Q: The target is a DUF1667 domain-containing protein from Eubacteriales: MKKEMVCISCPMGCHLTVEGEGDNWTVTGNNCKNGERYGIQEMTDPRRILPTTVVIKGAMISRLPVKTAQEIPKGKLFDAMDALSKVVVNAPVKVGDVVLKDVCGTGIDVIATKTMPAV

The starting nanobody, numbered sequentially along its chain: QVQLQESGGGLVQAGGSLRLSCAASGRTSVIFRMGWFRQAPGKEREFVAAINGDGGSTYDADSVKGRFAISRDNAKNTVYLQMNSLKPEDTAVYYCAATNGELVDFRPEYFVYWGQGTQVTVSS

A: Every structure and binding effect here is computed rather than measured.

Q: What happens with G to I at position 101 and Y to F at 110, in the binder's CDR3?

A: The modelled interaction gets weaker. In the parent sequence, G101 grazes the target's V88 and V89, and Y110 rests against its L100. Greasier side chains seem suited to such neighbours, yet the mutant has no reliable placement, and the contacts don't say why.

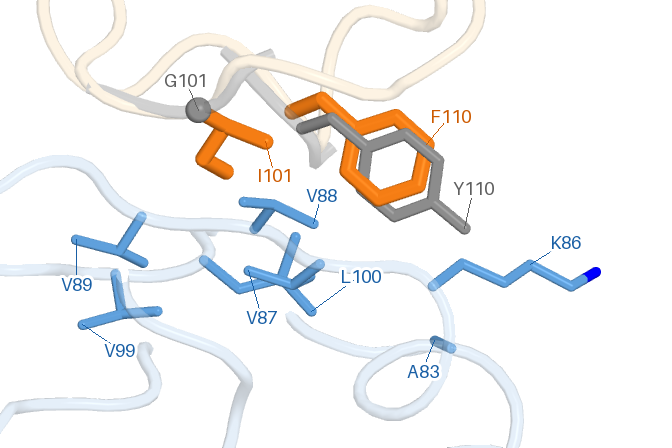
G to I at 101 and Y to F at 110 near the target's V87, V89 and L100, with old side chains gray, new ones orange and target residues blue. Only one of the repeated predictions is pictured each time, with dashes for its possible hydrogen bonds; a bond that most other predictions lack is treated as absent in the text.

Q: How about F to Y at position 32, D to Q at 105, Y to E at 110 and V to F at 112?

A: Predicted binding weakens, and the pose becomes uncertain. In the parent sequence, F32 of CDR1 touches the target's N90, D105 has no steady partner, and Y110 and V112 meet the target's L100 and V98. A charge beside that leucine may be costly, but no mutation is tested alone.

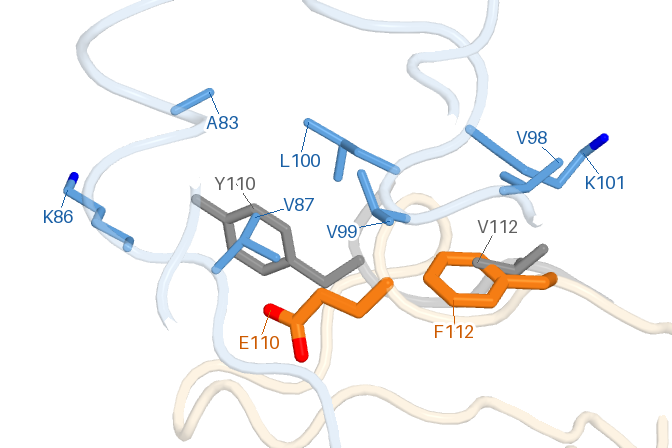
Y to E at 110 and V to F at 112, near the target's V98 and L100.

Q: And N to D at position 100 alone?

A: This weakens the modelled interaction. The binder's N100 lies against V89 and N90 on a target strand, hydrogen bonding to the N90 backbone. Aspartate adds charge and cannot donate a side-chain hydrogen bond, which may explain why no convincing pose remains.

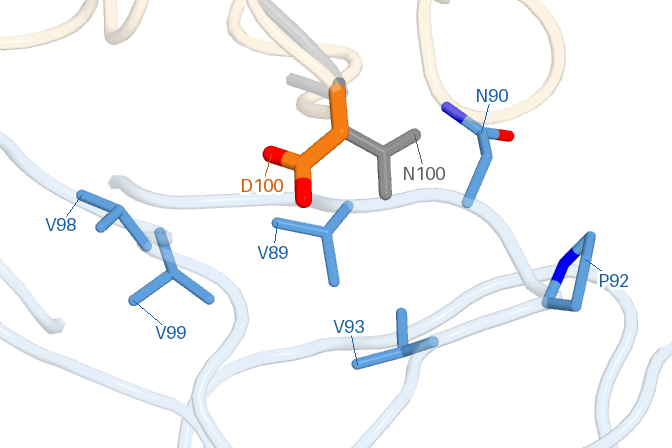
N to D at 100, overlaid on the parent pose near the target's V89 and N90.

Q: What about F to H at position 32, G to I at 101, E to M at 109 and Y to F at 110?

A: The modelled interaction gets stronger, and this becomes the parent sequence. I101 now packs against the target's V87, while F110 reaches A83 and V87 as well as L100. M109 keeps glutamate's backbone hydrogen bond to the target's K101 and adds contacts with A83 and V103. H32 only brushes N90, and the binder's R27 and L103 lose their packing on K94 and V87.

Better coverage of a hydrophobic patch is a plausible reason. Since I101 and F110 fare worse as a pair, H32, M109 or both appear to make the difference.

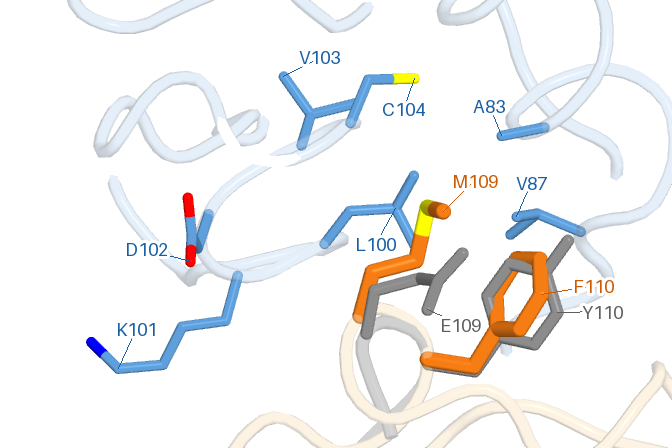
E to M at 109 and Y to F at 110, near the target's A83, V87, L100 and V103.

Q: Take H to S at position 32, N to Q at 100, E to Q at 102 and F to E at 111.

A: The modelled interaction becomes much weaker, with no dependable pose. The binder's H32 and F111 make only glancing contacts, but its N100 hydrogen bonds to the target's N90, and its E102 forms a salt bridge with the target's K57. Lengthening the asparagine and neutralizing the glutamate could disturb both anchors.

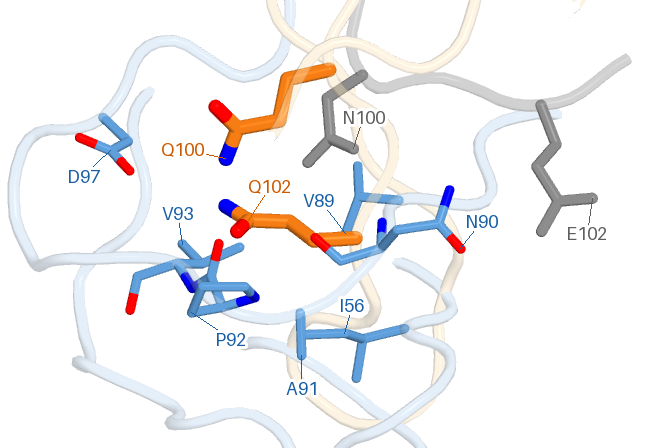
N to Q at 100 and E to Q at 102, overlaid on the parent pose near the target's V89 and N90.

Q: What of V to S at position 30, V to T at 104, R to P at 107 and F to Y at 110?

A: Weaker, in the model, and the placement is unclear. The binder's V30 skims the target's P92, while V104 and R107 sit by its K86. Removing R107 should ease charge repulsion, but proline may distort the loop, and tyrosine brings a hydroxyl to the nonpolar patch under F110. These effects can't be separated.

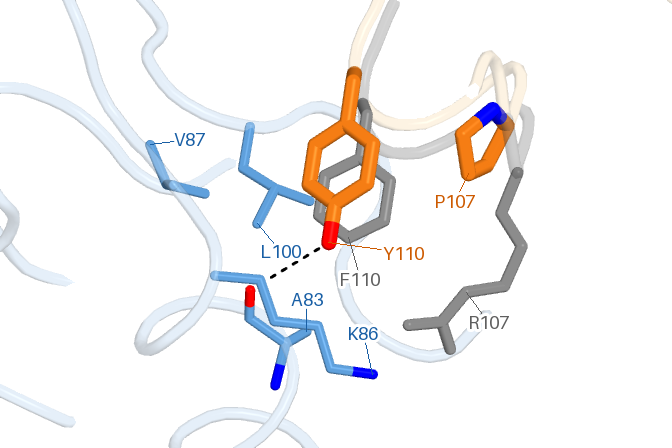
R to P at 107 and F to Y at 110, near the target's A83, K86, V87 and L100.

Q: And G to W at position 53 with L to A at 103?

A: The modelled interaction strengthens, so both are carried forward. Position 53, in CDR2, has no steady target contact before or after, and A103 just grazes the target's K86, where leucine had no lasting partner. The binder's N100 trades packing on N90 for a hydrogen bond between their backbones, R27 regains packing on K94, and E102 loses packing on K57. The benefit may be indirect, through loop shape.

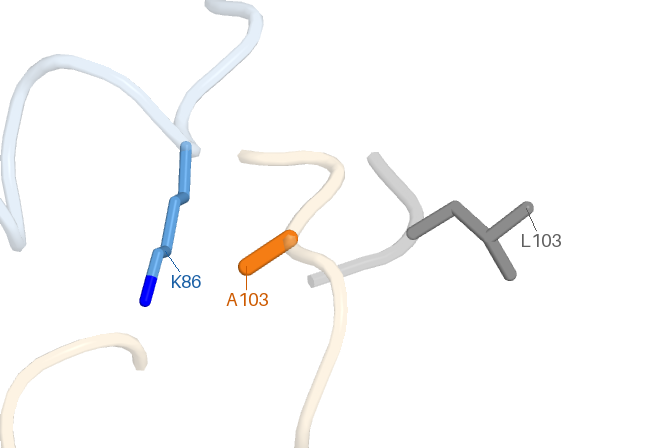
L to A at 103, beside the target's K86.

Q: What follows from R to F at position 27, I to V at 101, V to I at 104 and F to E at 111?

A: Predicted binding is far weaker, without a settled pose. Phenylalanine cannot keep the salt bridge from R27, in CDR1, to the target's D97, and valine offers less surface than I101 to the target's V87 and V89. Either could matter, as could the changes at 104 and 111, beside the target's K86 and K101.

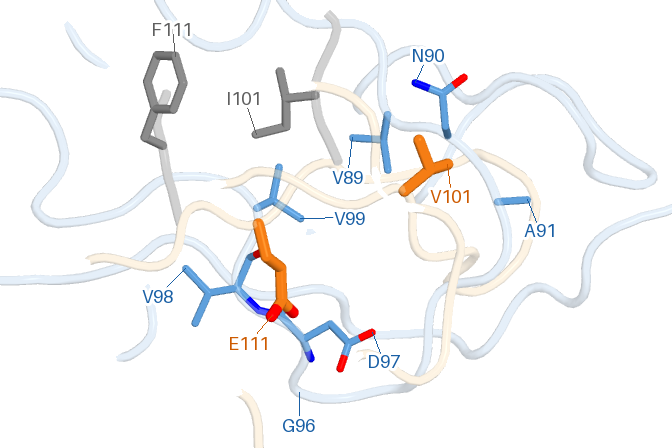
I to V at 101 and F to E at 111, overlaid on the parent pose near the target's V89 and V98.

Q: What does V to N at position 112 do?

A: It makes the modelled interaction much weaker. The binder's V112 sits against V98 in a target loop, and with asparagine no trustworthy pose emerges. A polar amide is probably a poor partner for that hydrophobic side chain.

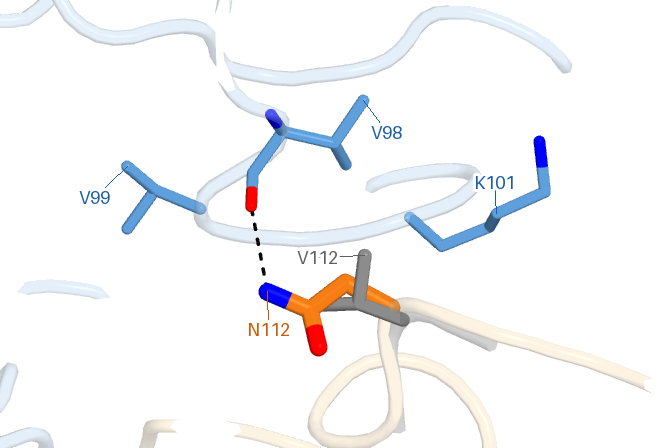
V to N at 112, near the target's V98.

Q: And V to D at position 104?

A: The modelled interaction gets much stronger, giving a new parent sequence. V104 leans on K86 in the target's helix, whereas D104 has no steady contact. Instead, the binder's neighbouring D105 packs against K86 and forms a salt bridge with it, and M109 gains the target's C104. The aspartate probably favors a loop arrangement that brings D105 to the lysine.

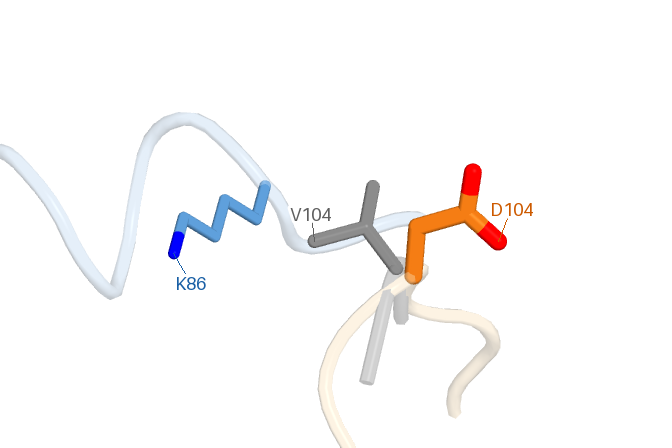
V to D at 104, near the target's K86.

Q: How does M to F at position 109 fare?

A: Binding is predicted to weaken sharply, leaving the pose unresolved. The binder's M109 fits among the target's A83, V103 and C104. Phenylalanine is hydrophobic too, so the trouble is likely shape: a rigid ring may not fit where a flexible chain does.

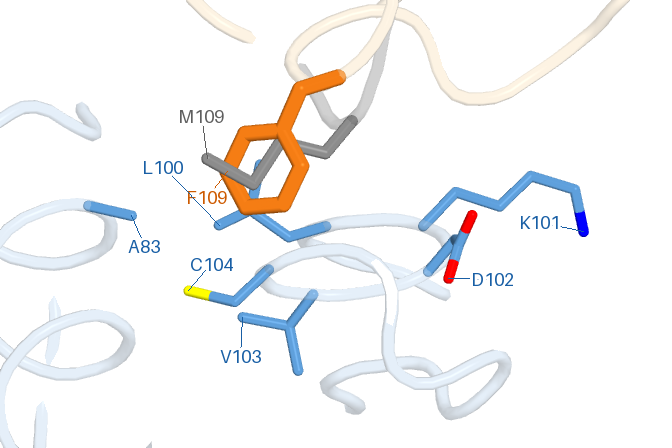
M to F at 109, near the target's A83, V103 and C104.

Q: What about D to E at position 105 with F to V at 110?

A: A much weaker modelled interaction results, with no clear placement. Glutamate keeps the charge of D105, but its extra length may misalign the salt bridge to the target's K86. Valine is probably too small to span the target's A83, V87 and L100 as F110 does. Either could be responsible.

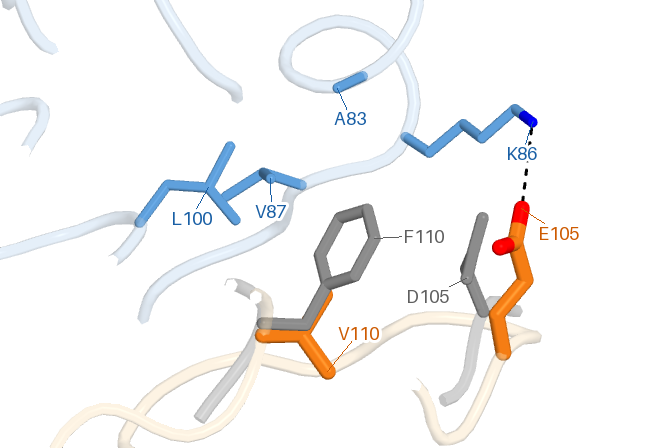
D to E at 105 and F to V at 110, near the target's K86, V87 and L100.

Q: Consider N to K at position 100, I to Y at 101, D to S at 105 and F to L at 111.

A: The modelled interaction weakens greatly, and no pose is well supported. Serine cannot make D105's salt bridge with the target's K86. Lysine and tyrosine may also crowd the strand where the binder's N100 and I101 meet N90 and V89. F111 has only a marginal contact to lose.

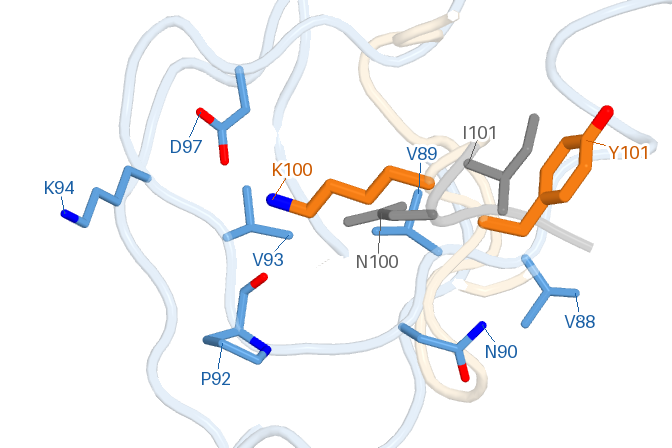
N to K at 100 and I to Y at 101, overlaid on the parent pose near the target's V89 and N90.

Q: And I to L at position 101, E to R at 102, A to R at 103 and M to E at 109?

A: Far weaker, by prediction, with the pose in doubt. The arginines put positive charge where the binder's E102 and A103 meet the target's K57 and K86, inviting repulsion. Glutamate returns charge to M109's nonpolar site, and leucine reshapes the side chain facing V87 and V89. No single cause stands out.

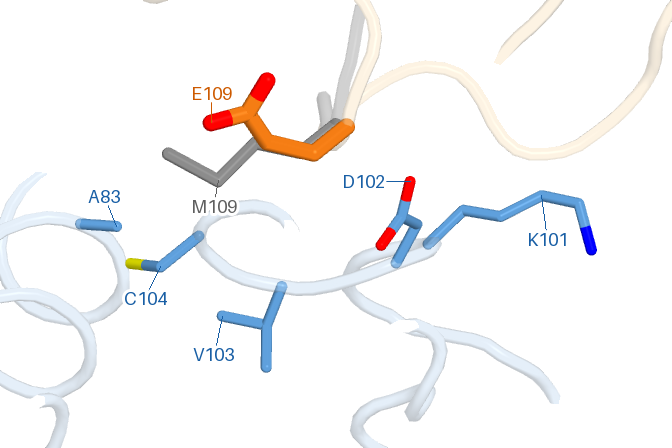
M to E at 109, overlaid on the parent pose near the target's A83, V103 and C104.

Q: What happens with V to I at position 112?

A: The modelled interaction is essentially unchanged, so the parent sequence stays. Isoleucine keeps valine's contact with the target's V98 and extends to V99 and L100. The binder's E102 also gains a hydrogen bond to N90, and M109 reaches L100. The site seems to tolerate a slightly larger aliphatic group without rewarding it.

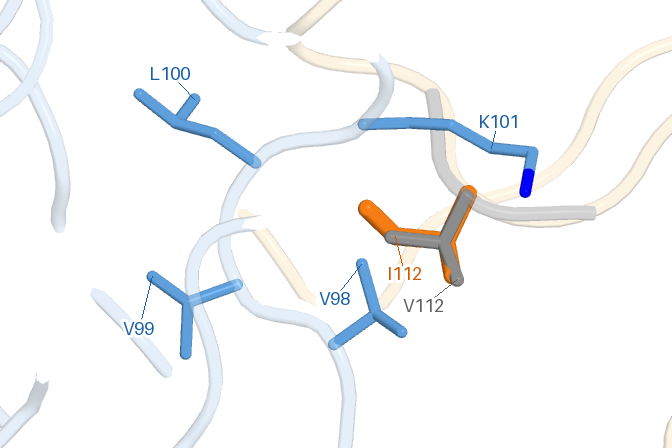
V to I at 112, near the target's V98, V99 and L100.

Q: Which design is best overall?

A: The one carrying H32, W53, I101, A103, D104, M109 and F110. Its modelled interaction is much stronger than the starting design's, and its interface is predicted with confidence: QVQLQESGGGLVQAGGSLRLSCAASGRTSVIHRMGWFRQAPGKEREFVAAINWDGGSTYDADSVKGRFAISRDNAKNTVYLQMNSLKPEDTAVYYCAATNIEADDFRPMFFVYWGQGTQVTVSS

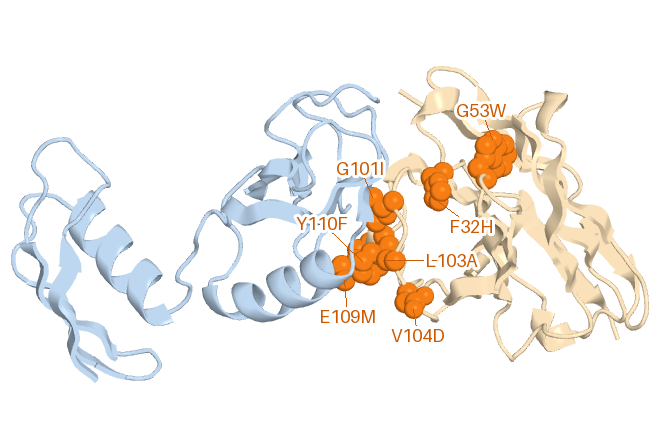
The final complex, with the target pale blue, the binder pale orange and side chains that differ from the start as orange spheres.

Q: What does this target want from a binder?

A: The predictions favor a CDR3 that hydrogen bonds to the backbone of the target's V88, N90 and K101 and covers its hydrophobic surface. On the binder, that means asparagine at 100, isoleucine at 101 against V87 and V89, flexible methionine at 109 among A83, V103 and C104, phenylalanine at 110 over A83, V87 and L100, and valine or isoleucine at 112 against V98.

Around these, the favored design pairs the binder's R27, E102 and D105 with the target's D97, K57 and K86, with aspartate at 104 apparently helping the last pair form.

Single mutations argue against aspartate at 100, phenylalanine at 109 and asparagine at 112. Mutants that remove the salt bridges or shrink F110 are also predicted to bind more weakly, though that evidence comes only from combined mutations.